# Reworking a nanobody against a GntR-type protein

The target was an HTH gntR-type domain-containing protein from Nocardiaceae.

Target sequence: MPRKGRNSLSEKVYRSLLRDLSAGAMSPSERLAEERLADIYGVSRTPVREALARLLADGLLERHADGLYPYRPRLDQLADLFELRMILEGRGIQRVIAGNATHDQLAVRRELDLWRARSERTPDPGPDLVVADEQFHATLLAAAGNASLVEALATVQARVRPVRALDVPAADRIAAMTTEHIRIAEHLLAGDLDTALVGLLAHITSSRDHVLARARQALALTRLGQAVRD

Starting nanobody, numbered sequentially along the chain: QVQLQESGGGLVQPGGSLRLSCTASESLSSNSVFGWYRQISGKERELVARIFTGNGATDYSDSVKGRFTITRDNTKNTVYLQMNSLKRGDTAVYYCNAIEANLLHITDIWGQGTQVTVSS

This is the structural model for those sequences.
């Protein structure tokens, strides 16, 4: 087996680039060249190549014909993805309300237990929290059956994830999200499905507004960075 | 086309009370939730309290729990926020929100906001 874990130099380059992307320090018009970045960071091209490959896989870079560029959020596409998310996730609960399915109670209970544990100590922002949030929503949908709905949700989640990777939500925002997850699961398990449905959709609406605000902020920081350099 | 009208904001001393009202122009279905949000200067808008029309369940933010109470009068399409033991940190613009879910549509309605100022 190759060495487990990541090259510490590659990890340092990755985190530095992520910080710069999050701060809008990189123009979406600026090509990210391995050689130039290696010179800037004082490293060989190998850790730069590895960091860029990881950022590309995370969706934080875009491949164009002549190279890699920073991801640029598209606000209309993000809003449309949240509309699709509401349709997909809401349909899961509606299937059970209509009598066409039953919820996997154990799966929902397991998610409830995880989020109750998180409520005892507010989680730090970062990739692990994003994965945990995605898992909550996917598990609730999967609990209502129809694997095709879950596959469609996974596609939406992947397309939103780059903006979430740029986000550093405040502790009170994370605490609110945690409480909302707990309440949705509790209503669902109690059989208060109409309440669970509207609670879920309100939660997704709140998430949409937050993600759009962060995408606008990211775009505004990029414009400010360009104006200062010019 | 549902509209929300807030009232009841104003100036109050620390320890005082206010009651906010939010009236919807039309009755909303049992698949709806009314919420009070606030925007403290320099911060993002945050949930204060909400009430589900279907089962009457309520949620409160930790910062207001035990001090604020949300209630609904079904006959008047009105939701109230009773705010007791007010603190300077409660100073904010308070917004009423209603979300109604039906089949393929989400209706998300905001009021214009009402200022609450807690000052001696």
């Amino acid at each position: 087996m190759p060495r487990k874990g990541r090259n510490s130099l590659s990890e340092k380059v990755y985190r530095s680039l992520l910080r710069d992307l999050s701060a809008g320090a990189m123009s979406p018009s600026e090509r990210l060249a391995e050689e130039r970045l290696a010179d800037i960071y004082g490293v060989s091209r190998t850790p730069v190549r590895e960091a860029l490959a990881r950022l590309l896989a995370d969706g934080l870079l875009e491949r164009h014909a002549d190279g890699l560029y920073p991801y640029r959020p598209r606000l209309d596409q993000l809003a449309d993805l949240f509309e699709l998310r509401m349709i997909l996730e809401g349909r899961g609960i509606q299937r059970v309300i209509a009598g066409n399915a039953t919820h996997d109670q154990l799966a929902v209970r397991r998610e409830l237990d995880l989020w109750r544990a998180r409520s005892e100590r507010t989680p730090d922002p970062g990739p692990d929290l994003v994965v945990a949030d995605e898992q909550f929503h996917a598990t609730l949908l999967a609990a209502a059956g129809n694997a095709s709905l879950v596959e469609a949700l996974a596609t939406v989640q992947a397309r939103v994830r780059p903006v979430r990777a740029l986000d550093v939500p405040a502790a009170d925002r994370i605490a609110a999200m945690t409480t909302e997850h707990i309440r949705i699961a509790e209503h669902l398990l109690a059989g208060d499905l109409d309440t669970a449905l509207v609670g879920l959709l309100a939660h997704i609406t709140s998430s949409r507004d937050h993600v759009l605000a962060r995408a606008r902020q990211a775009l505004a920081l990029t414009r400010l960075g360009q104006a200062v350099r010019d | 086309q549902v509209q929300l009208q807030e009232s009841g904001g104003g100036l109050v001393q620390p320890g005082g009370s206010l009651r906010l009202s939010c009236t919807a122009s039309e009755s909303l279905s049992s698949n709806s939730v009314f919420g009070w949000y606030r925007q403290i200067s320099g911060k993002e808008r945050e949930l204060v309290a909400r009430i589900f029309t279907g089962n009457g369940a309520t949620d409160y933010s930790d910062s207001v729990k035990g001090r604020f109470t949300i209630t609904r009068d079904n006959t008047k399409n009105t939701v109230y926020l009773q705010m007791n033991s007010l603190k300077r940190g409660d100073t904010a613009v308070y917004y009423c929100n209603a979300i109604e879910a039906n089949l393929l549509h989400i209706t998300d309605i905001w009021g214009q906001g009402t200022q609450v100022t807690v000052s001696s």

All structures and binding changes here were computed predictions, not measurements.

## Candidate 1: Ala101Val

With Ala101Val, the target was predicted to be held far more weakly. In the binder's CDR3 loop, Ala101 had only grazed target Val198 and Leu201. Valine might have been expected to suit these nonpolar neighbours, but the variant had no reliable placement, leaving the loss unexplained. The starting design remained the parent.

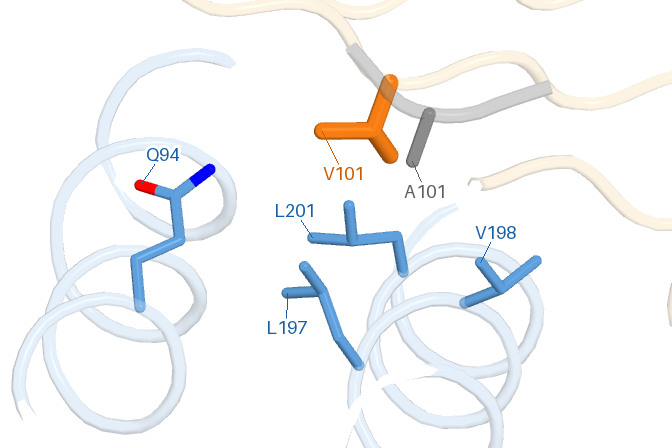
Ala101Val is shown near target Gln94, Leu197, Val198 and Leu201, with the old side chain gray, the new one orange and target residues blue. The close-ups each come from a single predicted structure, whose polar contacts are dashed; only those that persist from model to model count as bonds in the text.

## Candidate 2: Ile99Leu

Ile99Leu moved predicted affinity up. In CDR3, Ile99 had rested against target Ala202 and Thr205. Leucine kept only Ala202, and binder Ile106 lost its contact with target Met86. The contacts did not explain the gain, though leucine, which branches farther from the backbone, may have fitted more easily. This became the parent.

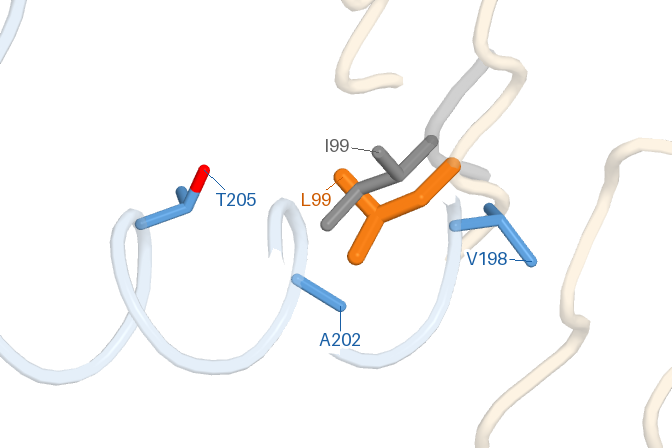
Ile99Leu is shown beside target Val198, Ala202 and Thr205.

## Candidate 3: Asp108Asn

The expected effect of Asp108Asn on affinity was severely detrimental. CDR3's Asp108 had formed a salt bridge with target Arg208 in the starting design, but in the parent it only brushed Arg208 and Thr205. Neutral asparagine left no dependable complex, suggesting that the charge mattered despite the light contact. Aspartate stayed.

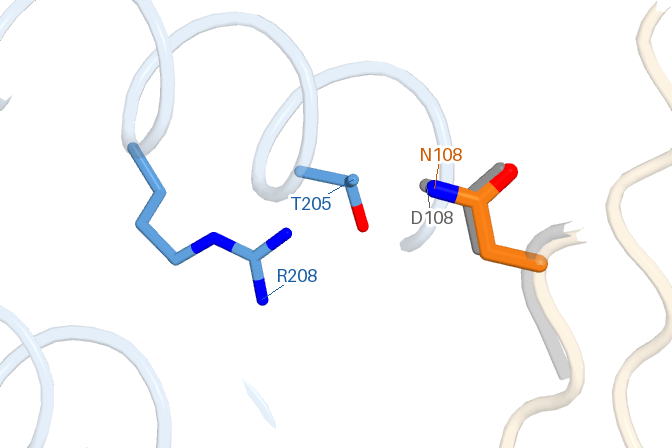
Asp108Asn is overlaid on the parent's pose near target Thr205 and Arg208.

## Candidate 4: Ile106Ala

Computed affinity after Ile106Ala turned out far lower. Ile106, in CDR3, had packed against target Leu201, whereas the alanine variant could not be placed with confidence. A lone methyl group was probably too short to maintain that hydrophobic contact. The parent was kept.

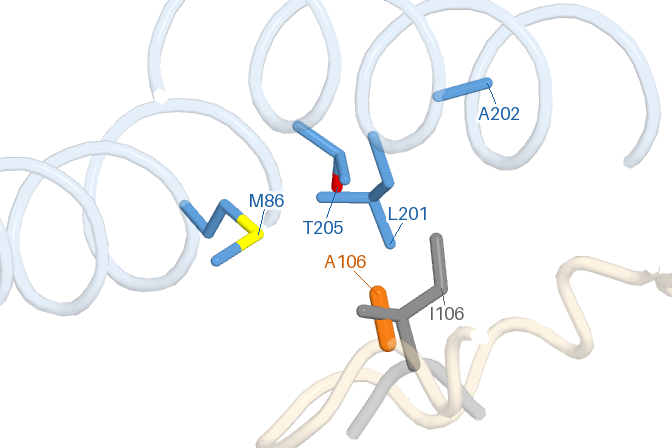
Ile106Ala is shown with target Met86, Leu201, Ala202 and Thr205.

## Candidate 5: Ile106Val

The Ile106Val form was predicted to grip the target more tightly. Valine, one carbon smaller than isoleucine, still lay against target Leu201. Unlike alanine, it apparently retained enough branched bulk, although the contacts did not show why it surpassed isoleucine. It joined Leu99 in the parent.

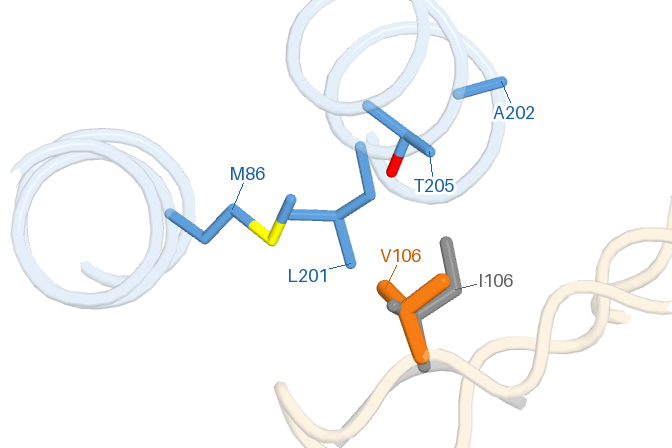
Ile106Val is shown with target Met86, Leu201, Ala202 and Thr205.

## Candidate 6: Asn55Ser

With Asn55Ser, the modelled hold on the target was much weaker. Asn55, in CDR2, had hydrogen-bonded to target Asp192 and leaned on Thr195. The serine variant found no clear binding position and was dropped. Serine can also donate a hydrogen bond, but may have lacked the reach.

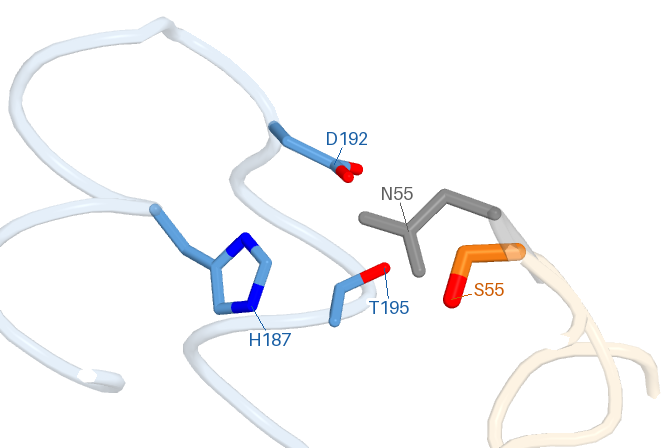
Asn55Ser is shown near target His187, Asp192 and Thr195.

## Candidate 7: Phe52Tyr/Leu103Tyr

Phe52Tyr/Leu103Tyr sent predicted affinity sharply down. In CDR2, Tyr52 covered target Thr195, Val198 and Gly199, as phenylalanine had. In CDR3, Leu103 had skimmed target Gln94, Leu197 and Leu201, while Tyr103 made a backbone hydrogen bond to Gln94.

Elsewhere, binder Arg50 gained a salt bridge to target Glu180, and binder Leu104 lost its packing against target Ile87. That loss or a poorly accommodated hydroxyl may have outweighed the new bonds, but neither substitution could be blamed individually. Both were discarded.

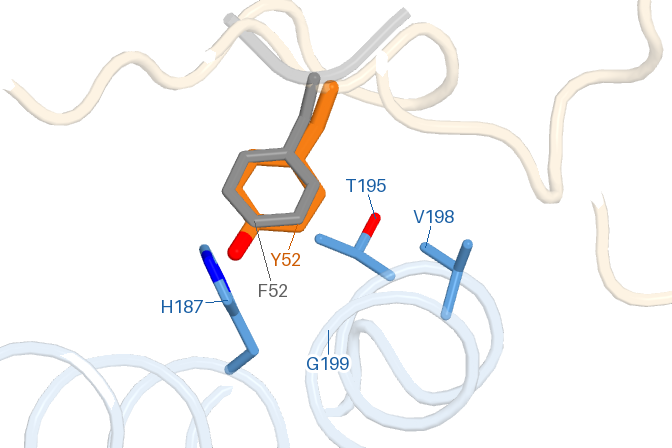
Phe52Tyr is shown with target His187, Thr195, Val198 and Gly199.

## Candidate 8: Gly54Lys

The computed effect of Gly54Lys on affinity was detrimental. CDR2's Gly54 had made no consistent contact, whereas lysine lay against target Asp194 and formed a salt bridge. That pairing did not explain the decline. Exposed salt bridges often yield little net benefit because both charges must shed water, so their value can depend on the surroundings. The parent stood.

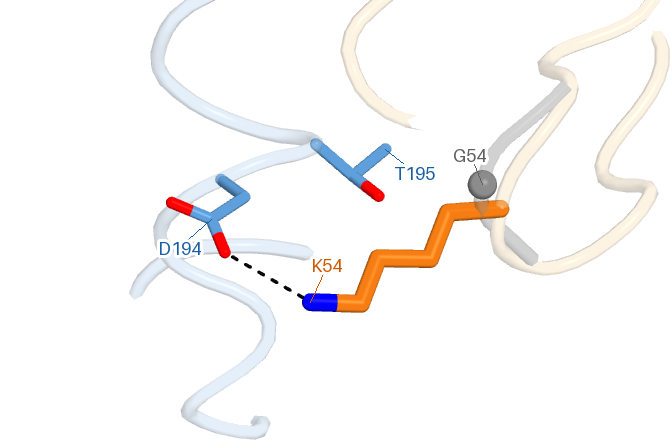
Gly54Lys is shown beside target Asp194 and Thr195.

## Candidate 9: Leu99Gly/Asp108Ser

Predicted affinity following Leu99Gly/Asp108Ser came out far lower. In this parent, Leu99 touched both Ala202 and Thr205 of the target, and binder Asp108 sat near the like-charged target Asp209. The variant gave no trustworthy complex and was set aside. Glycine removed a packing side chain and serine removed a charge; either could have been responsible.

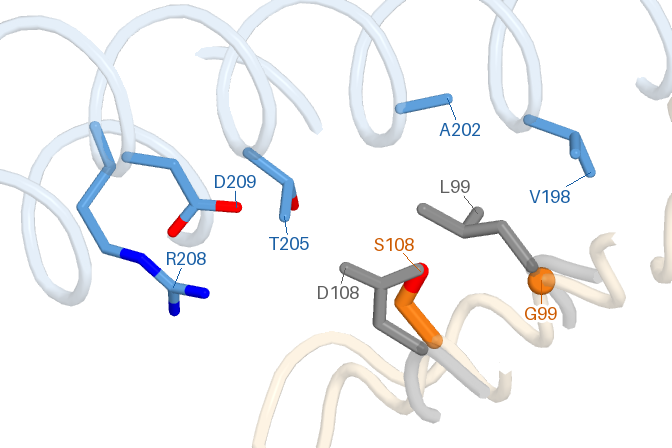
Leu99Gly/Asp108Ser is shown with target Val198, Ala202, Thr205, Arg208 and Asp209.

## Candidate 10: Asp108Asn

With Asp108Asn, now alongside Val106, the target was expected to be held far more weakly. Neutralizing binder Asp108 might have eased repulsion from target Asp209, yet the binder's placement again became uncertain. Perhaps attraction to neighbouring target Arg208, or a role in shaping CDR3, mattered more. Aspartate was retained.

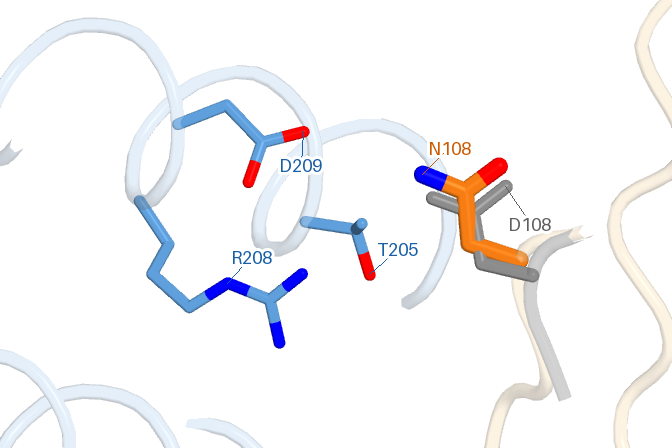
Asp108Asn is overlaid on the parent's pose near target Thr205, Arg208 and Asp209.

## Candidate 11: Phe52Thr/Leu104Lys

Phe52Thr/Leu104Lys brought modelled affinity steeply down. Binder Phe52 had covered target Thr195, Val198 and Gly199, while CDR3's Leu104 had nestled against target Ile87, Gly90 and Gln94. No convincing arrangement remained. Losing the broad ring and putting a charge into a largely nonpolar site were both plausible causes. Neither substitution was kept.

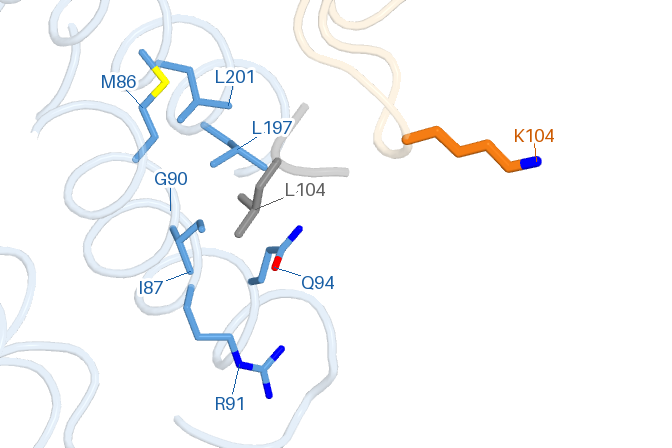
Leu104Lys is overlaid on the parent's pose among target residues including Ile87, Gly90, Arg91, Gln94 and Leu197.

## Candidate 12: Asn55Ser/Ala101Val

The predicted effect of Asn55Ser/Ala101Val on binding was strongly detrimental. Binder Asn55 had engaged target Asp192 and Thr195, and binder Ala101 by now rested on target Val198. The variant could not be reliably positioned and was dropped. Asn55Ser alone had done similar harm to this parent, so the result said little about valine.

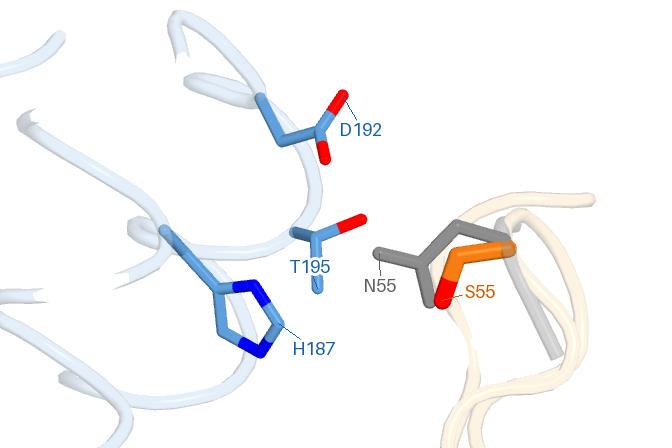
Asn55Ser is overlaid on the parent's pose near target His187, Asp192 and Thr195.

## Candidate 13: Ser32Ala/Asn55Asp

Expected affinity after Ser32Ala/Asn55Asp was much lower. Ser32, in CDR1, had scarcely reached target Val198, while binder Asn55 had hydrogen-bonded to target Asp192. No well-defined complex emerged. Aspartate lacks asparagine's donor group and could have repelled Asp192, though a contribution from Ser32Ala could not be excluded. The parent was unchanged.

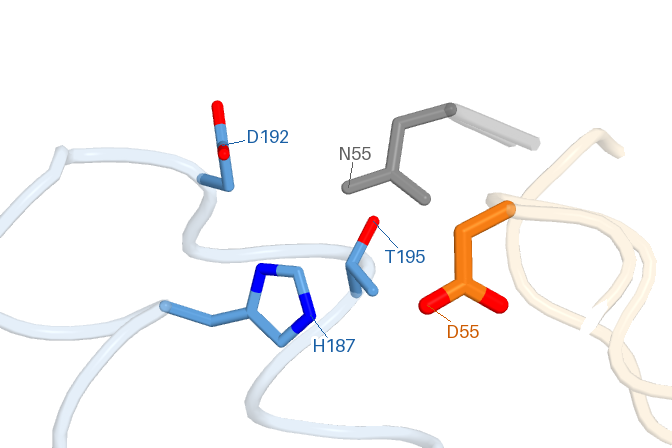
Asn55Asp is shown near target His187, Asp192 and Thr195.

## Candidate 14: Leu103Asn/His105Leu

The Leu103Asn/His105Leu form was modelled as gripping the target more tightly. Binder Asn103 replaced leucine's glancing contacts with a hydrogen bond to target Gln94, a natural partner for an amide. CDR3 position 105 made no lasting contact before or after.

Elsewhere, binder Val33 gained packing against target Val198, binder Asn55 a hydrogen bond to target Thr195, and binder Leu104 contact with target Leu197. Binder Ala101 lost its contact with Val198. The interface seemed to have resettled, and neither substitution could take sole credit. Both entered the parent.

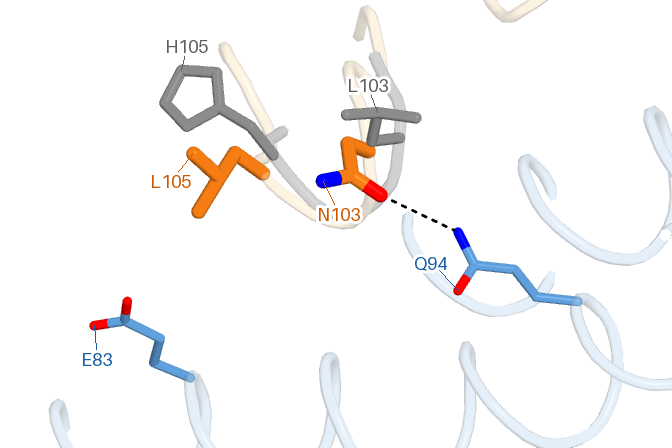
Leu103Asn/His105Leu is shown with target Glu83 and Gln94.

## Candidate 15: Phe52Gln/Asn55Thr

With Phe52Gln/Asn55Thr, the predicted hold on the target was far weaker. Binder Phe52 had lain across target Thr195, Val198 and Gly199, and binder Asn55 had hydrogen-bonded to target Asp192 and Thr195. The variant lacked a credible binding mode and was discarded. Glutamine may have been a poor replacement for the flat ring, or threonine too short for those bonds.

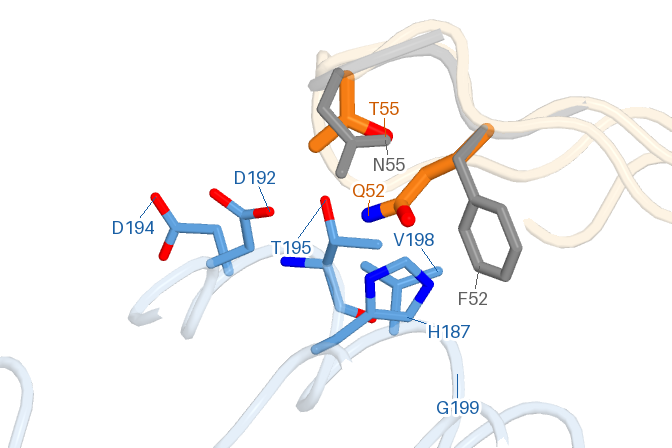
Phe52Gln/Asn55Thr is overlaid on the parent's pose near target residues including Asp192, Thr195, Val198 and Gly199.

## Candidate 16: Gly54Lys/Ala101Val

Gly54Lys/Ala101Val moved computed affinity up. Where glycine had offered no stable contact, binder Lys54 packed against target Asp194 and formed a salt bridge. Binder Val101 pressed against target Val198 and Leu201, where alanine had only grazed Leu201. Binder Val106 lost a contact with target Met86.

Each substitution had lowered predicted affinity when tried alone in an earlier parent. They may have needed each other or the intervening CDR3 changes; the comparisons could not distinguish these explanations. Both were kept.

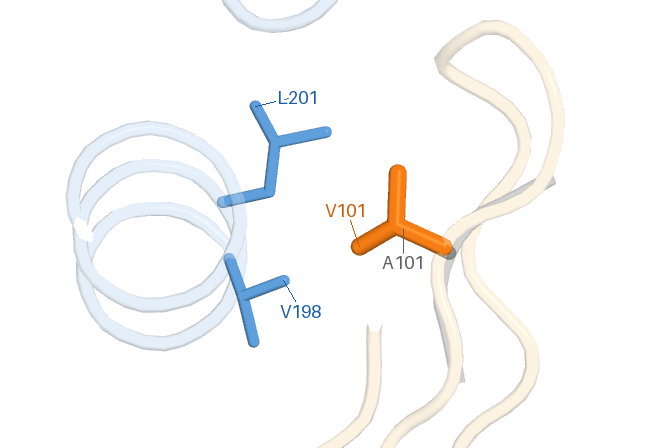
Ala101Val is shown beside target Val198 and Leu201.

## The final design and what the target wanted

Candidate 16 was the best overall, carrying Gly54Lys/Ile99Leu/Ala101Val/Leu103Asn/His105Leu/Ile106Val. Its interface was confidently modelled, and its predicted binding was far better than the starting design's.

Final sequence: QVQLQESGGGLVQPGGSLRLSCTASESLSSNSVFGWYRQISGKERELVARIFTKNGATDYSDSVKGRFTITRDNTKNTVYLQMNSLKRGDTAVYYCNALEVNNLLVTDIWGQGTQVTVSS

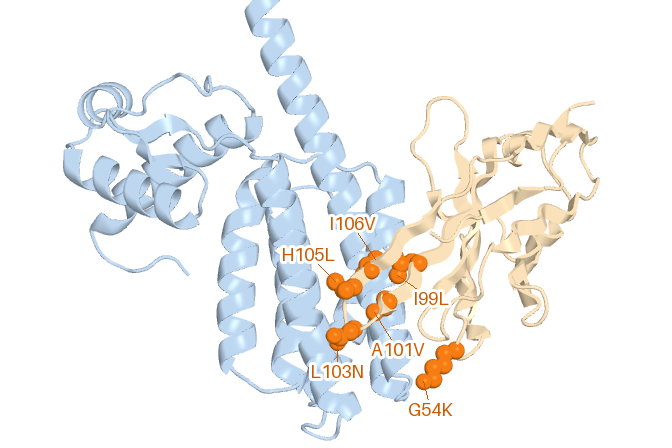
The final complex is shown with the target pale blue, the binder pale orange and side chains that differ from the start as orange spheres.

The predictions favored nonpolar binder side chains along the target helix from Thr195 to Thr205: Val33, the ring of Phe52, Leu99, Val101 and Val106. Binder Leu104 linked that helix to the one bearing target Ile87 and Gln94. Around this core, they favored matched polar partners: binder amides Asn55 and Asn103 for target Asp192/Thr195 and Gln94, and binder charges Lys54 and Asp59 for target Asp194 and Arg183, respectively.

They disfavored shortening binder Asn55 to serine, neutralizing Asp108 and trimming position 106 to alanine. Replacing Phe52, or introducing Gly99 or Lys104, also fared badly, though these were tested only in pairs. Lys54 and Val101 were favored only together in a later parent, so a substitution rejected in one background could still merit testing in another.